# Shaping an antibody Fv against a helix-turn-helix regulator

## The starting design

The starting design was an antibody Fv set against the helices of a helix-turn-helix transcriptional regulator from Bacteroidota.

Target: MNDKAYTKWEEMSDKSLLDTIGDFIQSHRLTQNKTQNQVAKDAGISRSTLSLLERGEKVRIDSLIQVLRVLHLLYIMDVFKIQQEISPIEYAKIKKKQRKQASHPKSKNNKKTDVEW

Starting design: VH: DVQLQESGPSLVKPSQTLSLTCSVTGDSITIGLVSWIRKFPGNRLEYMGYVTLLGVTGYNPSLKSRISITRDTSKNQYYLDLNSVTTEDTATYYCANTPRGYWGQGTLVTVSA VL: DIVLTQSPATLSVTPGNSVSLSCRASQSVGTSLHWYQQKSHESPRLLIKAASTLESGIPSRFSGSGSGTDFTLSINSVETEDFGMYFCQQDDGDIYTFGGGTKLEIK

This is the structural model for those sequences.
Amino acid sequence: MNDKAYTKWEEMSDKSLLDTIGDFIQSHRLTQNKTQNQVAKDAGISRSTLSLLERGEKVRIDSLIQVLRVLHLLYIMDVFKIQQEISPIEYAKIKKKQRKQASHPKSKNNKKTDVEW
Amino acid sequence: DVQLQESGPSLVKPSQTLSLTCSVTGDSITIGLVSWIRKFPGNRLEYMGYVTLLGVTGYNPSLKSRISITRDTSKNQYYLDLNSVTTEDTATYYCANTPRGYWGQGTLVTVSA
Amino acid sequence: DIVLTQSPATLSVTPGNSVSLSCRASQSVGTSLHWYQQKSHESPRLLIKAASTLESGIPSRFSGSGSGTDFTLSINSVETEDFGMYFCQQDDGDIYTFGGGTKLEIK
């Protein structure tokens, strides 16, 4: 079942998945001792939008993001990061290129502090 | 589908603690909040309190000194304890997830000597 | 606490006619007001959520309106299976509350 936790999500309807998101939002709001009115005001959305979100109804994705921001839940965005595996050789090349670009302040890409794209 | 089922004693003596269990079965991953609600004779509903998946509770102020709502996530069970009951606590007790409209069938608890 | 006052307490209607049930909140709840039906020997059934959104599986003759403090449940062309108790419930405040209910009965 652990290898199949991903499969469980795929078997759920869109409404059930929205319910899961709504439950998450509501549970965290209540944990922070905040009312729907307080969160909706701070997120810049209507009370009805927040009420519908928590009940698993359709809302705009930017409304969801603003609620996540108000509730300090944006750390879930970590799952949306796309990670590239970089071979040791490729990593060395990128670091070497970054040191050369760091000596030239005209670089258009501010990647000289990190691995070059 | 999610199903909720209340269980516990149907008769409790005054001054004792009323203890009820709500068992949740089905797709429990979608249930985020369990509430306890009671219906008095005369059809008045009273929201007693809730517990979240994170373990945070909210209680009706009229019950706050007597009520405890807890959970055991490993068993998908939720518990109501109401201390120092009187005959005025005679009611049908429901566990529910009110946002999703899931309710148990209810259990009648009579408080009498 | 947010007090919900429902009126009338009892409403008698001939099947086929339409009715409106009132719920008034003691302070604004925005649209965080919900309507339930409860028939004898049954658990409450969610009808309307967020003041006006019809719950899946509920007949379209039911509708809700209002915001803030004044809310209405309307039943167009009442059917015999609609008789029973109707409750409003708010979940805007720190604690959730129910109204006292309206009994819908056959005239």

All structures and binding outcomes here were computed, and none was measured in an experiment. Numbering runs sequentially along each chain, without an antibody numbering scheme.

The heavy-chain CDR2 loop rested on target Ser27, His28, Leu30 and Thr31, while heavy-chain Arg100 formed salt bridges with target Asp19 and Asp23. Both chains met at target Arg55, through heavy-chain Pro99 and light-chain His34 and Asp91.

Each candidate was built from and compared with the parent sequence, the best design so far. Only improvements were carried forward.

## Candidate 1: heavy-chain P99K

Given heavy-chain P99K, predicted binding rose sharply. Proline had contacted target Arg55 through packing and a backbone hydrogen bond. Lysine kept the packing and hydrogen-bonded to target Gln26 instead. Its reach and flexibility may have helped, although the whole pose also shifted. This became the parent sequence.

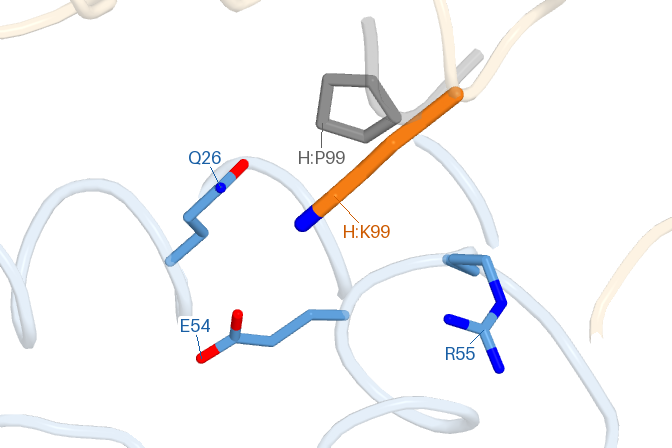
Heavy-chain P99K near target Gln26, Glu54 and Arg55, with the old side chain gray, the new one orange and target residues blue. The close-ups each come from a single predicted structure, whose polar contacts are dashed; only those that persist from model to model count as bonds in the text.

## Candidate 2: heavy-chain T52S+K99Y

In silico, the heavy-chain T52S+K99Y variant's affinity declined relative to the parent sequence. Serine gave up most of threonine's contact with target Leu30. Tyrosine lay against target Gln26, Glu54 and Arg55 and hydrogen-bonded to Gln36, but the pose moved and light-chain Asp94 lost a salt bridge to target Arg29.

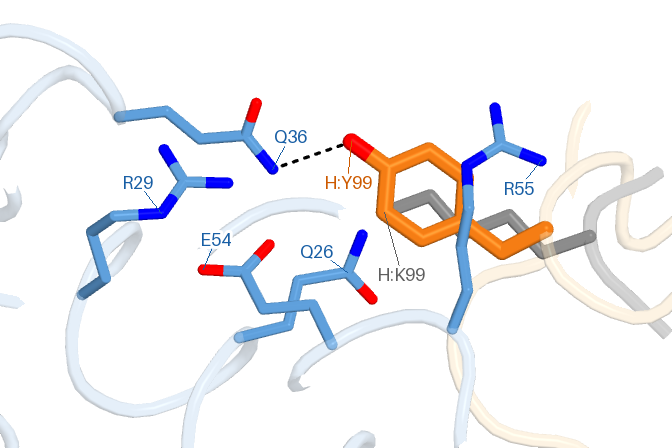
Heavy-chain K99Y near target Gln26, Gln36, Glu54 and Arg55.

## Candidate 3: heavy-chain G32R

The predicted effect of heavy-chain G32R was much weaker binding. Glycine had only grazed target Asp23. With arginine, the complex could not be placed reliably, so no contacts explained the loss.

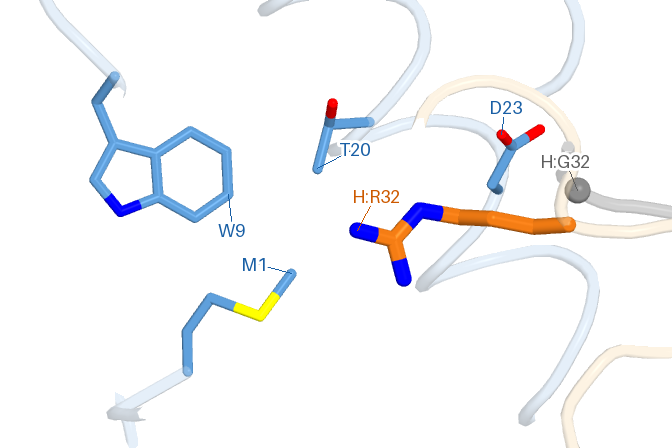
Heavy-chain G32R near target Trp9, Thr20 and Asp23.

## Candidate 4: heavy-chain R100Y + light-chain K49M

With heavy-chain R100Y + light-chain K49M, modelled binding dropped. Arginine had formed salt bridges with target Asp19 and Asp23, and lysine with target Glu57. Tyrosine and methionine still touched these acids, but neutral contacts apparently could not substitute for charge pairing.

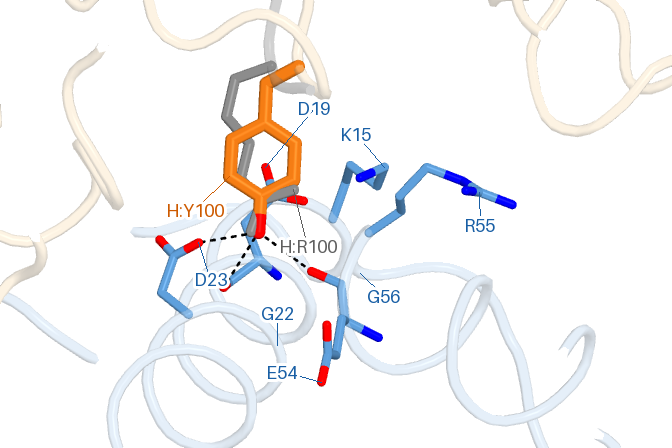
Heavy-chain R100Y near target Asp19, Asp23 and Arg55.

## Candidate 5: heavy-chain I31V+V56T

Computed affinity improved with heavy-chain I31V+V56T. Position 31 made no lasting contact with either side chain. Threonine, similar to valine in shape, kept the packing against target Thr31 and added a hydrogen bond to it, making V56T the likelier, though unproven, contributor. Both replacements entered the parent sequence.

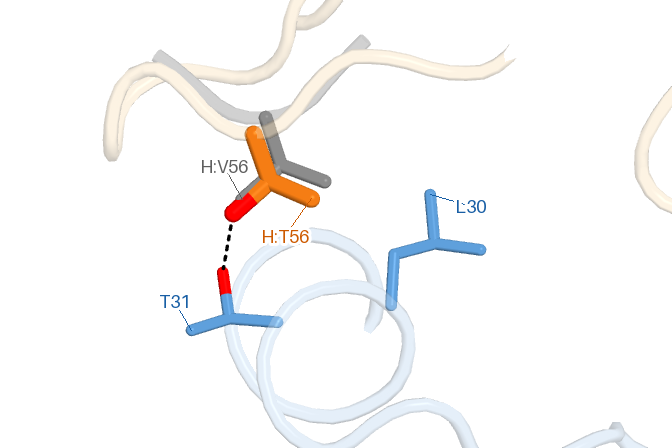
Heavy-chain V56T near target Leu30 and Thr31.

## Candidate 6: heavy-chain G32H+R100N

Heavy-chain G32H+R100N was expected to weaken binding greatly. Histidine reached target Asp23, Phe24 and Ser27, where glycine had contributed little. The short, neutral asparagine merely touched target Asp19, losing arginine's salt bridges and its hydrogen bonds to the target backbone. That loss plausibly mattered, though histidine may also have hurt.

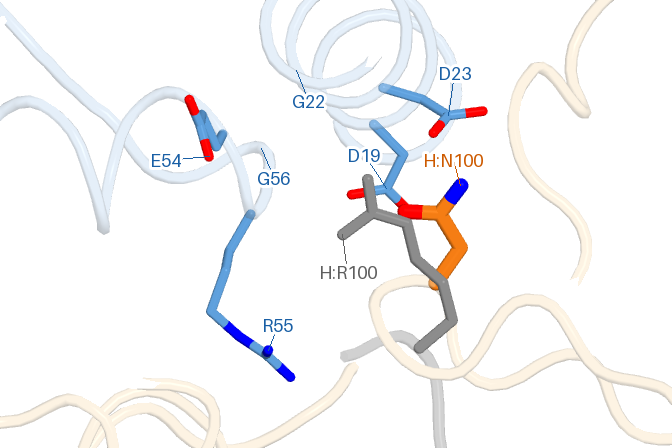
Heavy-chain R100N near target Asp19, Asp23, Glu54 and Arg55.

## Candidate 7: light-chain D91N

Given light-chain D91N, predicted binding fell. Asparagine preserved aspartate's size but removed its charge, and the salt bridge to target Arg55 dwindled to a faint contact. This single replacement argued that the negative charge itself was useful.

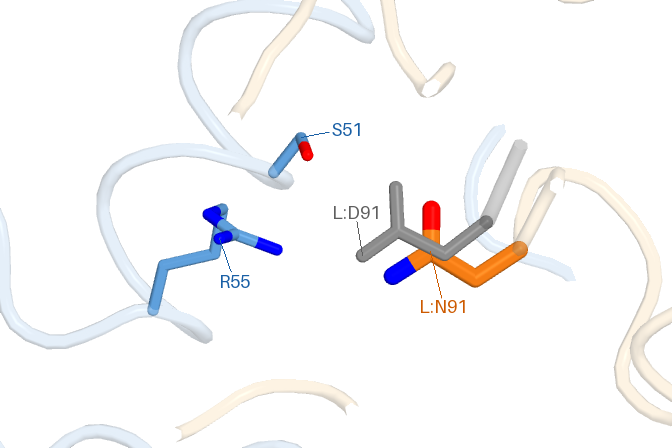
Light-chain D91N near target Ser51 and Arg55.

## Candidate 8: light-chain H34Q+D94Y

In silico, light-chain H34Q+D94Y had lower affinity than the parent sequence. Glutamine reproduced histidine's hydrogen bond and packing with target Arg55. Tyrosine lay against target Asn33 and Thr35, abandoning aspartate's salt bridge to target Arg29 and contact with Leu30, which seemed the likelier cost.

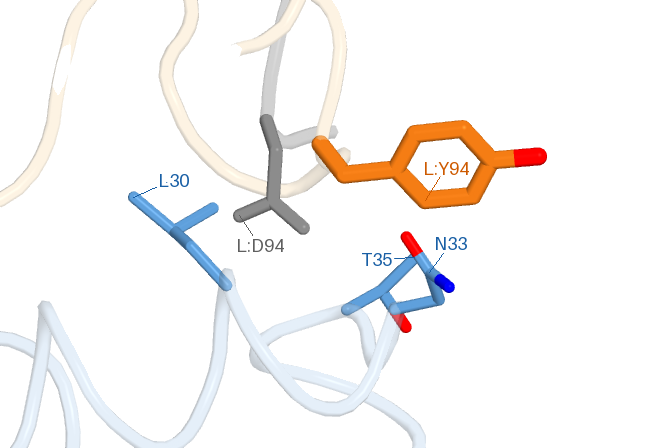
Light-chain D94Y near target Leu30, Asn33 and Thr35, with the old binder overlaid on the new pose.

## Candidate 9: light-chain D91G+D94A

The expected effect of light-chain D91G+D94A was weaker binding. The aspartates had paired with target Arg55 and Arg29. Glycine made no stable contact and alanine only brushed target Leu30, again suggesting that these target arginines favored acidic partners.

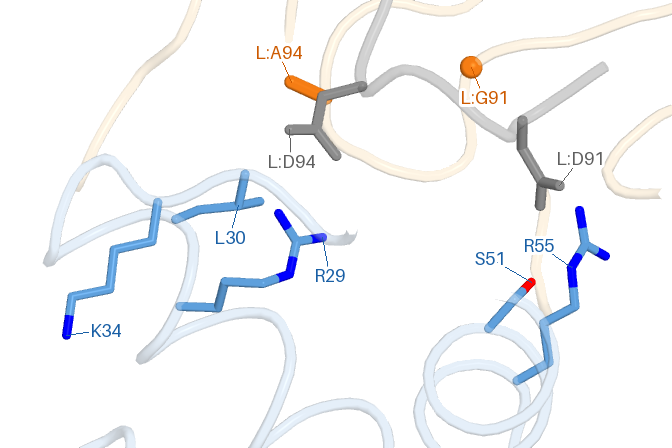
Light-chain D91G+D94A near target Arg29, Leu30 and Arg55.

## Candidate 10: heavy-chain I29Y+K99Y

With heavy-chain I29Y+K99Y, modelled binding dropped steeply. Isoleucine had touched target Lys8, whereas its replacement found no regular partner. Heavy-chain Tyr99 covered target Gln26 and Arg55 as lysine had, but light-chain Asp94 lost its salt bridge to target Arg29, as in candidate 2. The ring may have disturbed that pairing indirectly.

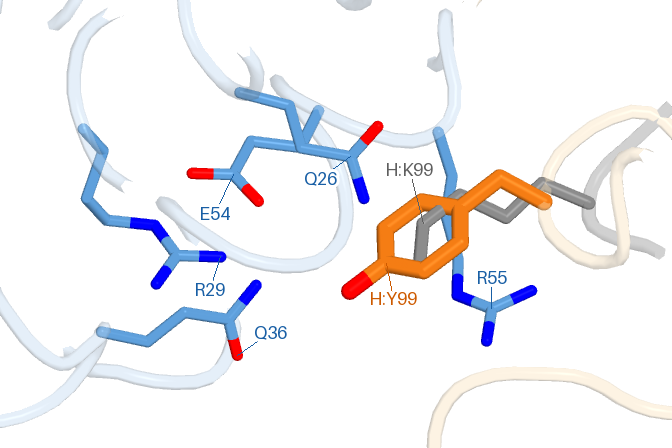
Heavy-chain K99Y near target Gln26, Arg29, Glu54 and Arg55.

## Candidate 11: heavy-chain K99A

The heavy-chain K99A variant's computed affinity fell far below that of the parent sequence. Alanine made a backbone hydrogen bond to target Arg55 but lost lysine's packing against target Gln26 and Arg55. The long side chain seemed worth more than any relief from placing two positive charges together.

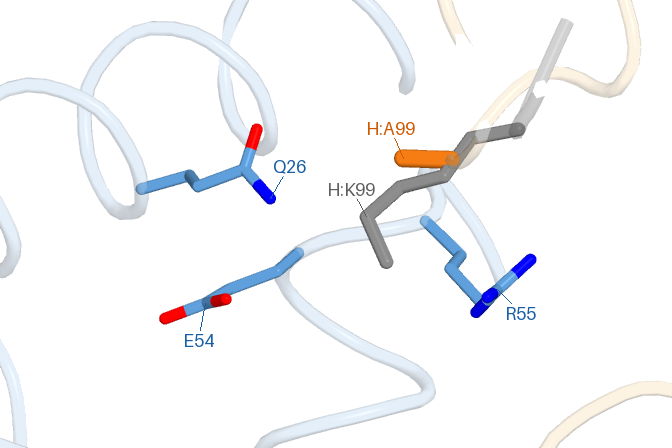
Heavy-chain K99A near target Gln26, Glu54 and Arg55.

## Candidate 12: heavy-chain I29M+T52S

Heavy-chain I29M+T52S was predicted to leave binding about level, and was not kept. Methionine added target Trp9 to isoleucine's contact with target Lys8, while serine retained target Ser27 but let go of Leu30. The effects may have been small or may have cancelled.

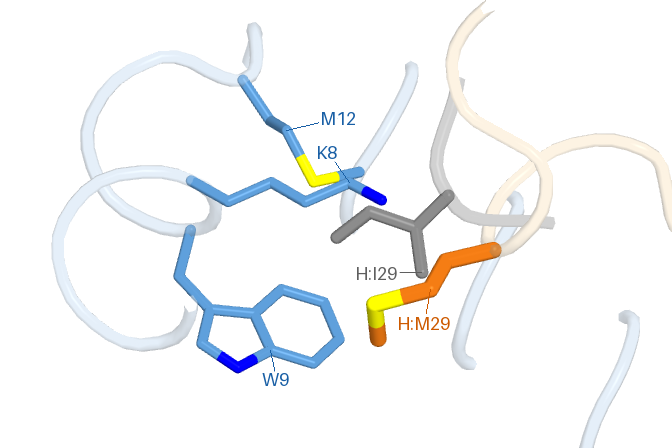
Heavy-chain I29M near target Lys8, Trp9 and Met12.

## Candidate 13: heavy-chain K99R+R100Y

Given heavy-chain K99R+R100Y, predicted binding fell sharply. Heavy-chain Arg99 kept lysine's packing and gained a salt bridge to target Glu54, but sat near the like charges of target Arg29 and Arg55. Heavy-chain Tyr100 offered hydrogen bonds in place of salt bridges to target Asp19 and Asp23. Either replacement could have contributed.

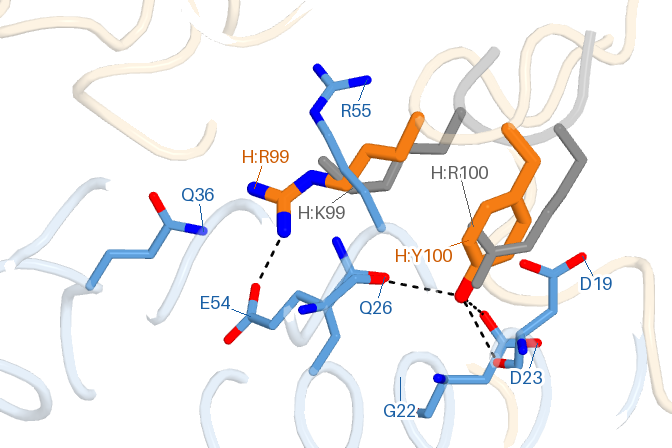
Heavy-chain K99R+R100Y near target Asp19, Asp23, Glu54 and Arg55.

## Candidate 14: light-chain D91W+D92W

In silico, affinity declined greatly with light-chain D91W+D92W. The aspartates' salt bridges to target Arg55 and Arg47 disappeared. Light-chain Trp92 still held target Arg47 through packing and a backbone hydrogen bond, but light-chain Trp91 only skimmed target Gln26 and Gln36. Bulk apparently compensated poorly for losing both charges.

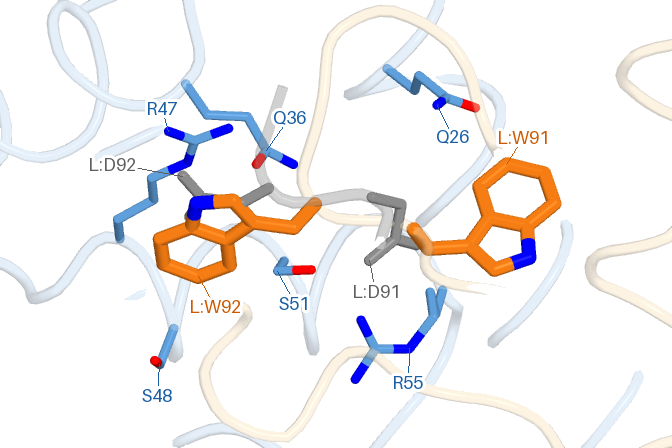
Light-chain D91W+D92W near target Gln26, Gln36, Arg47 and Arg55.

## Candidate 15: heavy-chain L53S

The predicted effect of heavy-chain L53S was stronger binding. Leucine had rested against target Asp23 and made a backbone hydrogen bond to target Ser27, whereas serine hardly reached Ser27. The contacts did not explain the gain. This replacement joined the parent sequence.

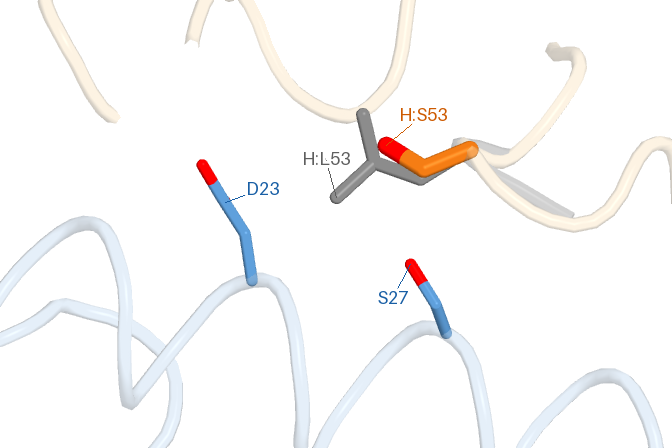
Heavy-chain L53S near target Asp23 and Ser27.

## Candidate 16: heavy-chain S53Q+T56N

With heavy-chain S53Q+T56N, modelled binding dropped. Glutamine, like serine, scarcely met target Ser27. Asparagine stayed against target Thr31 but lost threonine's hydrogen bond, suggesting that the placement of the hydroxyl mattered more than polarity alone.

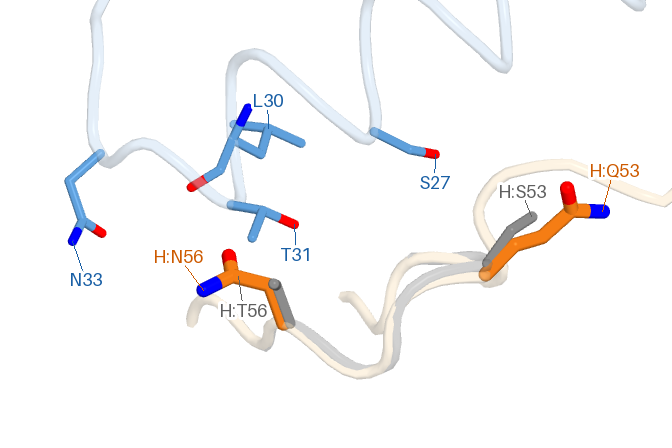
Heavy-chain S53Q+T56N near target Ser27, Leu30 and Thr31.

## Candidate 17: heavy-chain T52A+L54Y

The heavy-chain T52A+L54Y variant's computed affinity declined. Alanine surrendered most of threonine's packing against target Ser27 and Leu30. Tyrosine touched target Ser27 and His28 just as leucine had, so its larger ring brought no new partner.

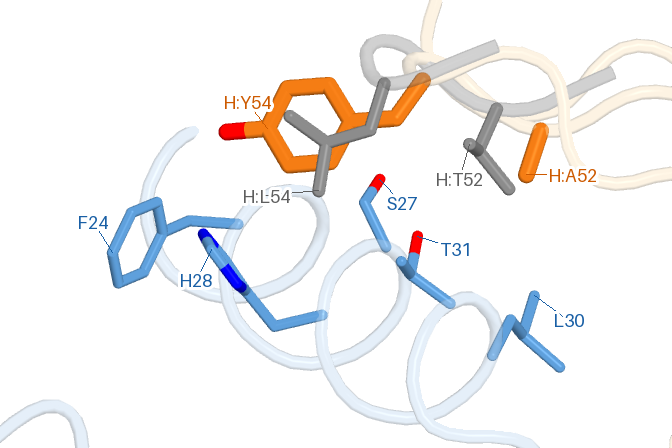
Heavy-chain T52A+L54Y near target Ser27, His28 and Leu30.

## Candidate 18: light-chain G30E+D92Y

Light-chain G30E+D92Y was expected to strengthen binding. Where glycine had hardly touched target Arg47, glutamate formed a salt bridge with it and a hydrogen bond to target Ser48. Tyrosine gave up aspartate's bridge to that arginine but packed against it and hydrogen-bonded to target Asn37. The charge pairing thus moved to another loop, and the replacements may have worked together. Both were kept.

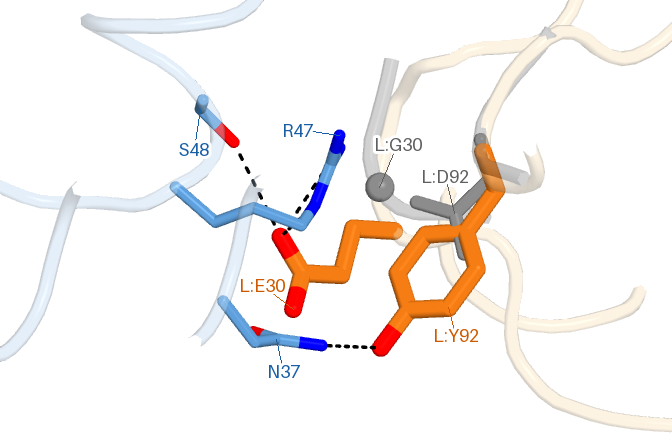
Light-chain G30E+D92Y near target Asn37, Arg47 and Ser48.

## The final design

Candidate 18 was the best overall, combining heavy-chain I31V+L53S+V56T+P99K with light-chain G30E+D92Y. Its predicted binding was far stronger than the starting design's, and its interface was modelled with confidence.

Final design: VH: DVQLQESGPSLVKPSQTLSLTCSVTGDSITVGLVSWIRKFPGNRLEYMGYVTSLGTTGYNPSLKSRISITRDTSKNQYYLDLNSVTTEDTATYYCANTKRGYWGQGTLVTVSA VL: DIVLTQSPATLSVTPGNSVSLSCRASQSVETSLHWYQQKSHESPRLLIKAASTLESGIPSRFSGSGSGTDFTLSINSVETEDFGMYFCQQDYGDIYTFGGGTKLEIK

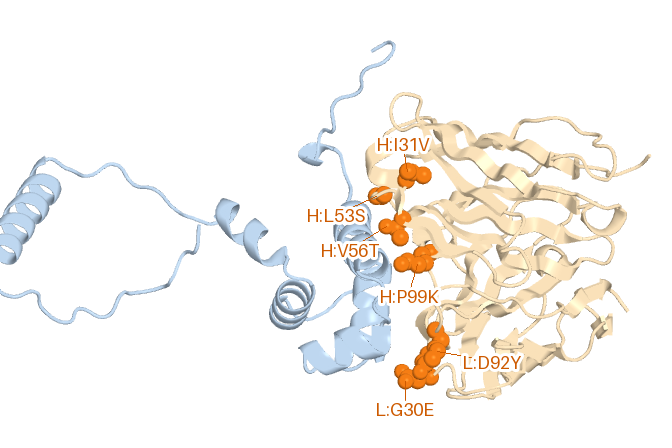
The final complex, with the target pale blue, the binder pale orange and side chains that differ from the start as orange spheres.

## What this target wants from a binder

The predictions favored matching the target's charges. Heavy-chain Arg100 faced target Asp19 and Asp23, and light-chain Lys49 paired with target Glu57. Light-chain Glu30, Asp91 and Asp94 answered target Arg47, Arg55 and Arg29, respectively. Among these binder residues, only Asp91 was tested alone.

They also favored a long, flexible lysine at heavy-chain 99, beside target Gln26 and Arg55, and serine over leucine at heavy-chain 53. Paired replacements gave more tentative support to threonine at heavy-chain 52 for packing, threonine at heavy-chain 56 for hydrogen bonding, and tyrosine at light-chain 92 when a nearby acid served target Arg47.

The predictions disfavored designs that removed a salt bridge without restoring it from elsewhere, put large side chains in place of heavy-chain Gly32, or carried alanine or tyrosine at heavy-chain 99.